# Reading a minibinder interface with RimM

The target is the ribosome maturation factor RimM from Gammaproteobacteria, possibly a single domain of it, and the starting design is a 73-residue helical minibinder.

Target sequence: MVADEILVGKISSVFGIKGWVKVFSYTQPREQIFNYTPWFLAKKDGGLKSIQVLDSRKQGKSLVARLEGIETRQQAEALIGAQIKIQRSQLPPLEPGEYYWHDLIGLKVEDLSHRSLGRIAEMMETGANDVMIVRDEGREMLIPWIRDQVVKKVDLAAGKVQVDWDPEY

Starting design: SLLEVMRELEEEAKRGSEKAARLLRNLKIIWRAFRNGEPRRSRSPEEREERRRQFEEFLERSFREKLERIRRQ

The predicted pose of the binder on its target:
Amino acid sequence: MVADEILVGKISSVFGIKGWVKVFSYTQPREQIFNYTPWFLAKKDGGLKSIQVLDSRKQGKSLVARLEGIETRQQAEALIGAQIKIQRSQLPPLEPGEYYWHDLIGLKVEDLSHRSLGRIAEMMETGANDVMIVRDEGREMLIPWIRDQVVKKVDLAAGKVQVDWDPEY
Amino acid sequence: SLLEVMRELEEEAKRGSEKAARLLRNLKIIWRAFRNGEPRRSRSPEEREERRRQFEEFLERSFREKLERIRRQ
Repeated sequence: MVADEILVGKISSVFGIKGWVKVFSYTQPREQIFNYTPWFLAKKDGGLKSIQVLDSRKQGKSLVARLEGIETRQQAEALIGAQIKIQRSQLPPLEPGEYYWHDLIGLKVEDLSHRSLGRIAEMMETGANDVMIVRDEGREMLIPWIRDQVVKKVDLAAGKVQVDWDPEY
Repeated sequence: SLLEVMRELEEEAKRGSEKAARLLRNLKIIWRAFRNGEPRRSRSPEEREERRRQFEEFLERSFREKLERIRRQ
């Protein structure tokens, strides 16, 4: 994986006859994908093509976009399945309390008494709340990433995160 | 199954295992977060279902291993 690229969506199908495409967004909210211009579309040969989003809208439950240089249904059909990526530098500043997974991996995890539970080895998507996998000397603990209820403090500068979680060993 | 692991942890907790009680409490919290959270819309339905299945299997194996460790002690 190239560390500077972030997958944010894909071209899922075509819309109409004038080159519009349907977009499946991985962002939250899903319309946020339109704020990350230009897009970089992954070509079939593995190259990336920079492309501007010229227009976009919600169409029922779908997102549709008109892309630079794509004016016909045939041109749009050639893009079906393409991954939409952006550079990390295109990310907006995070809201207070939001963190990128890259910044969380490796942090020391402490309980409310400042006892070490280990370090974040992985973040895992469950379809709902994320889960951090915290490891210490071959043991592991799964701690749900629930702000305020479980995750009490995140201090990136000190390299620590504090959780309200019972030790399991 | 995950439900079997929960039942077995409950049995060990009823026998007085403090570790089993903590594991069961933690597992229930993870399970509720997994079941009650908003679905992540950034994934296709097929990808979400596969991740749910993979996570449930991982969770079962992780907590079964911990349960077996308690029973050996």

The binder meets the target with two helices and the loop between them. On helix 2, Asn26, Ile29 and Ile30 gather around target Trp165, while Arg25 pairs with target Asp166. On helix 3, Phe55 and Phe58 cover a hydrophobic patch formed by target Met124, Val131, Ile133 and Leu142, and Lys66 pairs with target Glu168. Binder Arg40, Arg43 and Arg51 all form salt bridges with Glu125, in a target loop that runs to Asp130.

All structures here, and all verdicts on whether binding rises, falls or holds, come from computation rather than measurement. Each trial changes the binder and is compared with the parent, the best design up to that point.

## Trial 1: positions 40 and 51

Problem: If we change arginine 40 to lysine and arginine 51 to alanine, do we lose predicted affinity?

Solution: No, we gain a great deal of predicted affinity, and this design becomes the parent. In the binder's loop, Lys40 keeps the backbone hydrogen bond to target Gly127 and the salt bridge to Asp130, but lets go of Glu125. On helix 3, Ala51 gives up its salt bridge and sits against target Glu125 and Thr126. Elsewhere, binder Arg48 reaches Gly127, Phe55 reaches Leu142, and Ser62 hydrogen-bonds to Glu140. Thinning the cluster of arginines may let helix 3 settle better, though this trial cannot divide the credit.

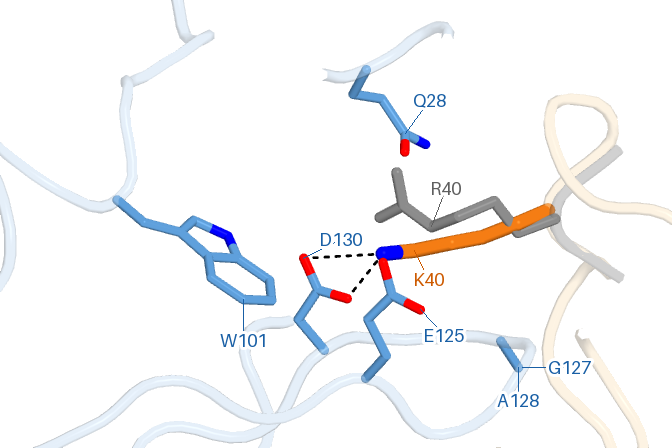
Arginine 40 to lysine, with the old binder laid onto the new pose, the old side chain gray, the new one orange, and target residues including Glu125, Gly127 and Asp130 blue. The close-ups each come from a single predicted structure, whose polar contacts are dashed; only those that persist from model to model count as bonds in the text.

## Trial 2: positions 30 and 38

Problem: Is predicted binding diminished in the variant with isoleucine 30 to valine and glutamate 38 to glutamine?

Solution: Yes, it is greatly diminished, and the parent stays. The model finds no reliable placement for this variant. In the parent, Ile30 on helix 2 nestles among target Leu142, Pro144 and Trp165, whereas loop residue Glu38 only grazes Gly127 and Ala128. Valine, one carbon shorter, could underfill that hydrophobic site, but neither change is tested alone.

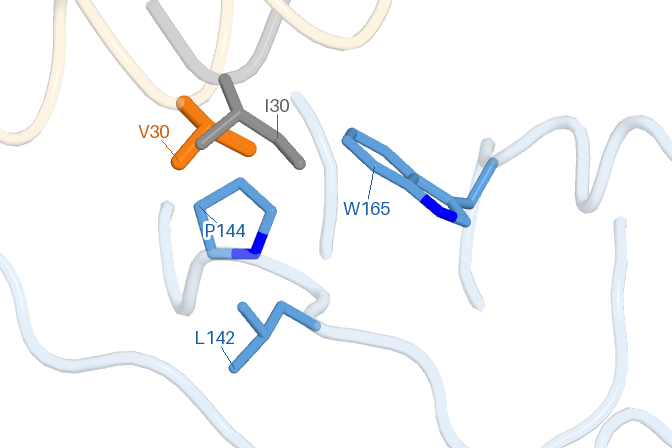
Isoleucine 30 to valine, with target Leu142, Pro144 and Trp165.

## Trial 3: position 51

Problem: Quick question: does alanine 51 to arginine improve predicted binding?

Solution: No, predicted binding is far worse, and Ala51 stays. The alanine lies against target Glu125 and Thr126; with arginine restored, no dependable pose emerges. This single change shows that alanine matters in this parent. A plausible reading is that helix 3 approaches the target loop more easily with a small side chain here.

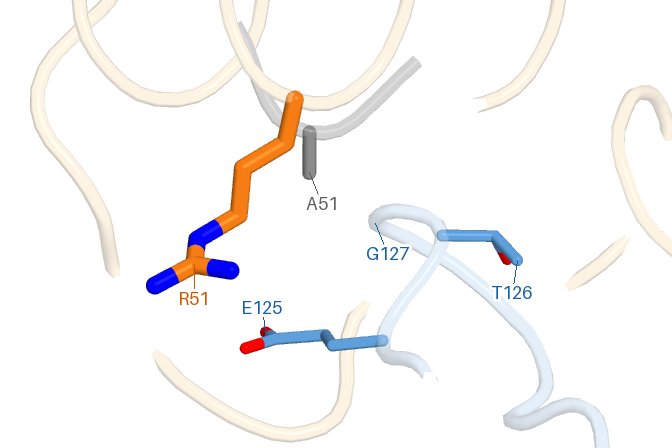
Alanine 51 to arginine, with target Glu125, Thr126 and Gly127.

## Trial 4: positions 34 and 42

Problem: Is phenylalanine 34 to leucine, with serine 42 to histidine, a predicted gain, loss or neutral result for binding?

Solution: Neutral in the prediction, so neither change is kept. Leu34 on helix 2 touches target Thr126 just as the phenylalanine does. In the loop, His42 reaches target Gln28, where serine has no lasting partner, and binder Ala33 adds a backbone hydrogen bond to target Asn129. These extra contacts bring no evident net benefit.

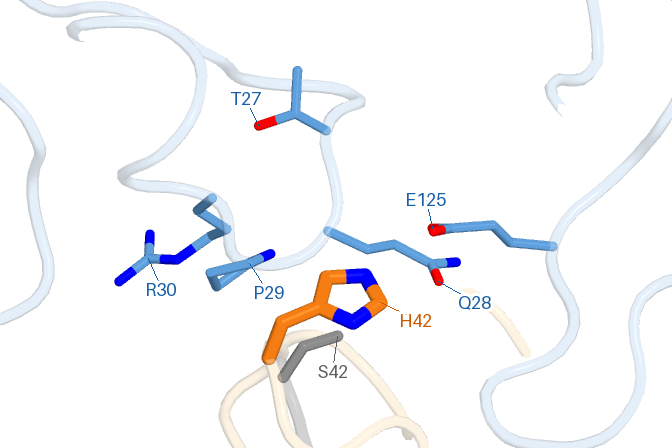
Serine 42 to histidine, with target Thr27, Gln28, Pro29, Arg30 and Glu125.

## Trial 5: positions 26 and 40

Problem: If we change asparagine 26 to glutamine and lysine 40 to arginine, does predicted affinity drop?

Solution: Yes, it falls sharply, and the parent stands. The variant cannot be placed with confidence. In the parent, Asn26 on helix 2 rests on target Trp165 and hydrogen-bonds to Glu168 and the Asp166 backbone. Glutamine's extra carbon could put its amide out of register. Arginine might also disturb the hold that Lys40 has on target Gly127 and Asp130, so the cause remains open.

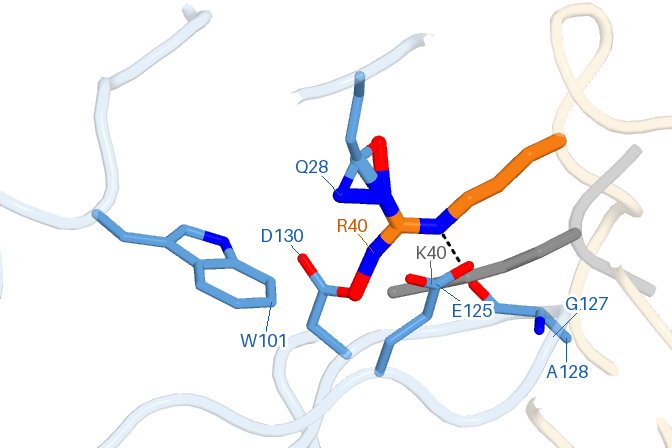
Lysine 40 to arginine, with target residues including Glu125, Gly127 and Asp130.

## Trial 6: position 55

Problem: Is modelled binding diminished in the phenylalanine 55 to serine variant?

Solution: Yes, modelled binding is much weaker, and Phe55 stays. From helix 3, the ring spans target Met124, Thr126, Val131 and Leu142, while serine reaches only the first two. Binder Lys40 also loses its backbone bond to Gly127. Binder Phe34 picks up Val131 and Ala33 bonds to Asn129, but these do not compensate. A small polar group probably leaves the hydrophobic patch poorly covered.

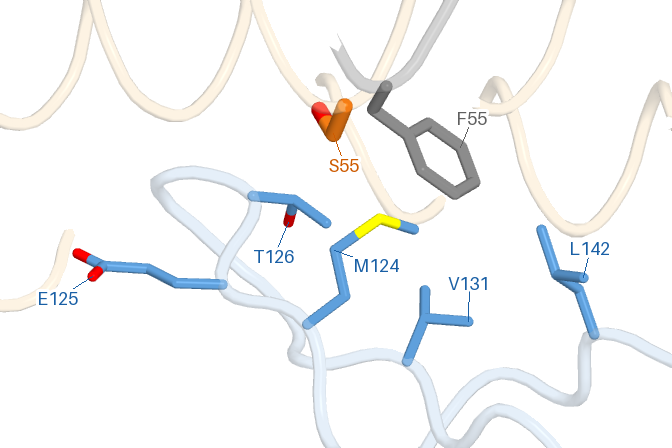
Phenylalanine 55 to serine, with target Met124, Glu125, Thr126, Val131 and Leu142.

## Trial 7: positions 55 and 66

Problem: Does phenylalanine 55 to tyrosine, with lysine 66 to methionine, make the binder bind better in the model?

Solution: No, it is predicted to bind far worse, and both changes are dropped. With no trustworthy pose, we can reason only from the parent. Tyrosine would bring a hydroxyl into the largely nonpolar surroundings of Phe55. Further along helix 3, methionine cannot reproduce Lys66's salt bridge to target Glu168 or its hydrogen bond to the Glu140 backbone. Either could be costly.

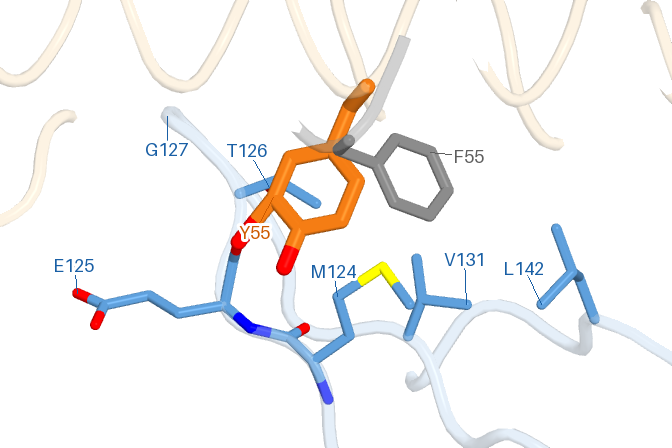
Phenylalanine 55 to tyrosine, with target residues including Met124, Thr126, Val131 and Leu142.

## Trial 8: position 43

Problem: Label the arginine 43 to methionine variant as a predicted gain, loss or neutral result.

Solution: A predicted gain, and this design becomes the parent. Arg43, in the binder's loop, forms a salt bridge with target Glu125; methionine instead lies against that residue. Binder Lys40 also gains close contact with Glu125 and Gly127. An exposed salt bridge competes with water and can be worth little, so a snugger fit between the loops may more than repay its loss.

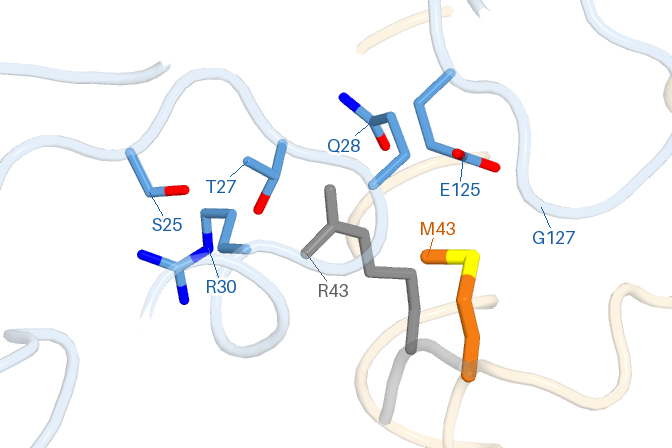
Arginine 43 to methionine, with target residues including Gln28, Glu125 and Gly127.

## Trial 9: position 58

Problem: If we change phenylalanine 58 to tyrosine, do we lose computed affinity?

Solution: No, computed affinity rises, and Tyr58 is carried forward in the new parent. This helix 3 ring keeps its contacts with target Met124, Ile133 and Leu142. It now also leans on Glu140 and hydrogen-bonds to both Arg135 and Glu140. Tyrosine seems to suit the border of the patch, where its ring covers nonpolar side chains and its hydroxyl finds polar partners.

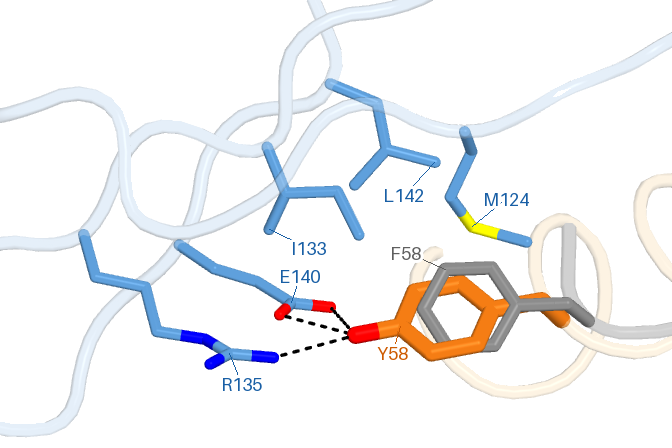
Phenylalanine 58 to tyrosine, with target Met124, Ile133, Arg135, Glu140 and Leu142.

## Trial 10: positions 51 and 62

Problem: Is predicted binding diminished by alanine 51 to arginine together with serine 62 to valine?

Solution: Yes, it is diminished, and the parent stays. Arg51 forms a salt bridge with target Glu125 and still touches Thr126, but binder Lys40 loses its close fit to Glu125. Also on helix 3, Val62 merely brushes target Glu140, to which serine hydrogen-bonds. Binder Tyr58 loses its bond to Arg135 and its snug contact with Glu140. Both changes may contribute, each unsettling a neighbor.

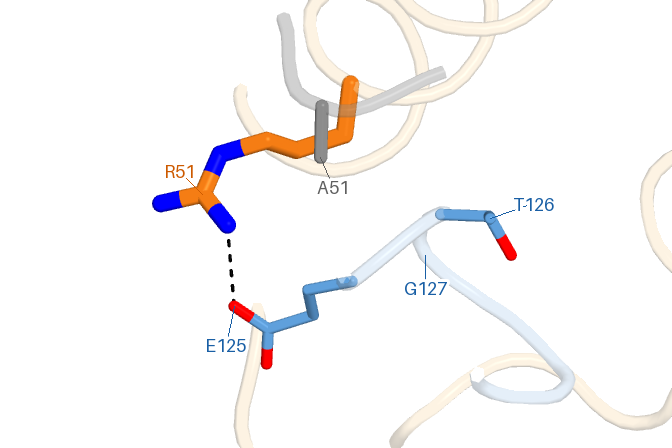
Alanine 51 to arginine, with target Glu125, Thr126 and Gly127.

## Trial 11: positions 48 and 51

Problem: Does arginine 48 to alanine, with alanine 51 to arginine, raise predicted binding?

Solution: No, predicted binding goes down, and neither change is kept. On helix 3, Arg48 rests against target Gly127, which alanine hardly reaches. Arg51 again pairs with Glu125, but binder Lys40 and Met43 both lose close contact with that glutamate, and Lys40 also eases off Gly127. Arg51 may displace useful neighbors, although the loss of Arg48 could share the blame.

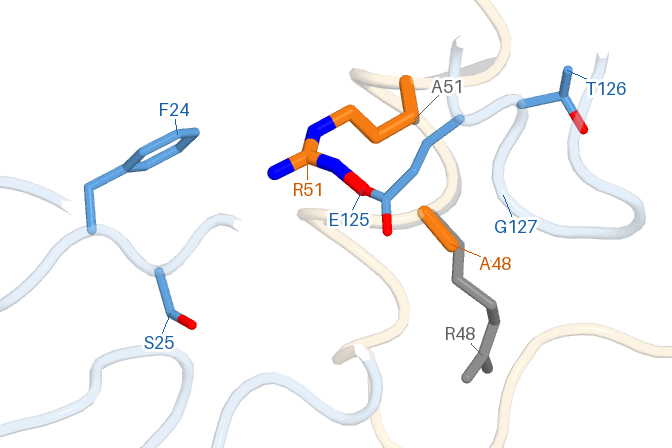
Arginine 48 to alanine and alanine 51 to arginine, with the old binder laid onto the new pose and target residues including Glu125, Thr126 and Gly127.

## Trial 12: positions 55 and 59

Problem: Gain, loss or neutral: what is predicted for phenylalanine 55 to isoleucine with leucine 59 to lysine?

Solution: A large predicted loss, so the parent remains. No convincing pose is found. Isoleucine is hydrophobic but lacks the flat ring that spreads from target Met124 to Leu142. One helical turn away, lysine puts a charge where Leu59 lightly touches target Leu142. Both could harm the fit, and their effects cannot be separated.

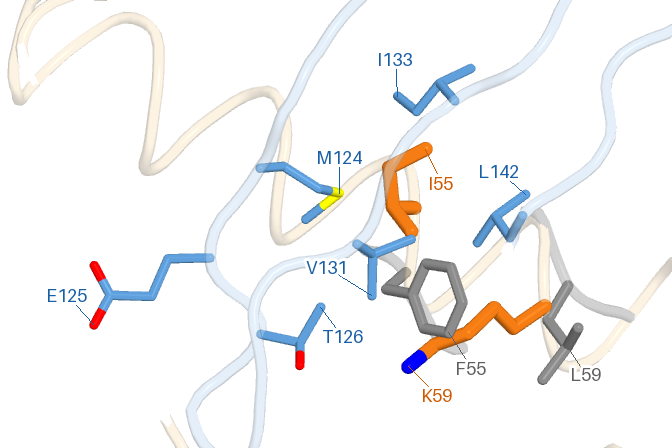
Phenylalanine 55 to isoleucine and leucine 59 to lysine, with target residues including Met124, Val131, Ile133 and Leu142.

## Trial 13: position 34

Problem: If we change phenylalanine 34 to valine, do we lose predicted affinity?

Solution: No, predicted affinity is about the same, and the parent keeps Phe34. Valine preserves this helix 2 position's contact with target Thr126. Together with the leucine in trial 4, this suggests that a modest hydrophobic side chain is enough here.

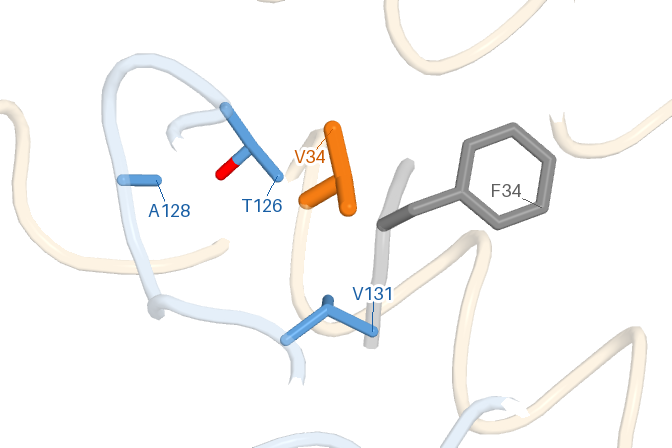
Phenylalanine 34 to valine, with target Thr126, Ala128 and Val131.

## Trial 14: positions 59 and 69

Problem: Is computed binding diminished in the variant with leucine 59 to glutamate and arginine 69 to lysine?

Solution: Yes, computed binding is greatly diminished, and both helix 3 changes are dropped. Glu59 presses against target Leu142, which leucine only skims. Arg69 lies near the like-charged target Arg139, whereas Lys69 has no consistent partner. The contacts alone do not explain the loss. A charge beside hydrophobic Leu142 may be costly, which would also fit trial 12, but position 59 is never changed alone.

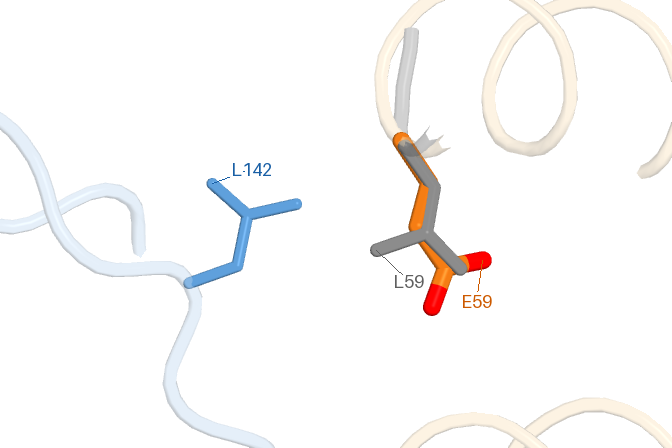
Leucine 59 to glutamate, with target Leu142.

## Trial 15: positions 19 and 33

Problem: Does lysine 19 to leucine, with alanine 33 to asparagine, make the binder bind better in the model?

Solution: No, modelled binding stays about the same, and the parent is retained. On helix 2, Leu19 meets target Glu168, where lysine makes no sustained contact. Ala33 simply touches target Asn129; asparagine hydrogen-bonds to it, including its backbone, and reaches Ile146. However, binder Phe34 leaves Thr126, and Lys40 loosens against Glu125 and Gly127. The gains and losses appear to cancel.

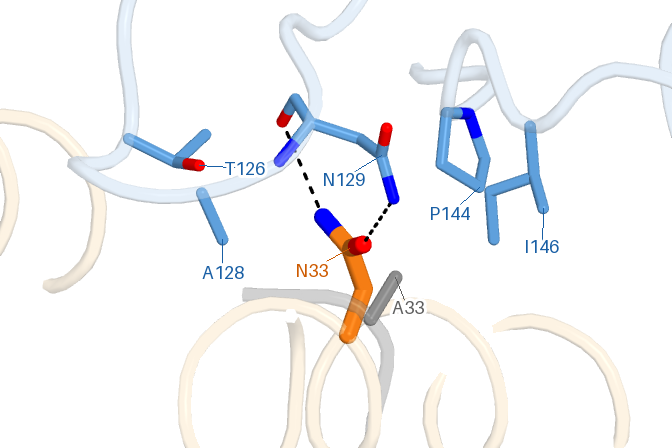
Alanine 33 to asparagine, with the old binder laid onto the new pose and target residues including Asn129, Pro144 and Ile146.

## The best design

The best design comes from trial 9. It carries arginine 40 to lysine, arginine 43 to methionine, arginine 51 to alanine and phenylalanine 58 to tyrosine. It is predicted to bind far better than the start, with a confidently modelled interface.

Final sequence: SLLEVMRELEEEAKRGSEKAARLLRNLKIIWRAFRNGEPKRSMSPEEREEARRQFEEYLERSFREKLERIRRQ

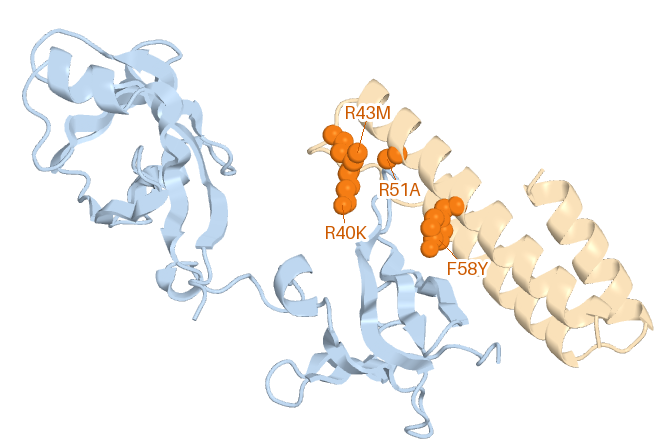
The whole final complex, with the target pale blue, the binder pale orange and the side chains that differ from the start as orange spheres.

## What this target wants

The predictions favor aromatic cover for the target's hydrophobic strands: binder Phe55 over Met124, Val131 and Leu142, and Tyr58 at the border, bonding to Arg135 and Glu140. Along the target's Glu125 loop, they favor close fit over additional arginines, with a small Ala51, a nonpolar Met43, and Lys40 holding Gly127 and Asp130.

On evidence from paired changes only, they also favor keeping hydrophobic Ile30 and the short amide of Asn26 beside target Trp165, along with Arg48 at Gly127, the Ser62 hydroxyl at Glu140 and the Lys66 charge at Glu168. Binder position 34 accepts smaller hydrophobic residues.

The predictions argue against arginine at binder position 51, a small polar residue at 55 and, more tentatively, other replacements at 55 or a charge at 59. They favor a new contact most when the neighboring contacts survive it.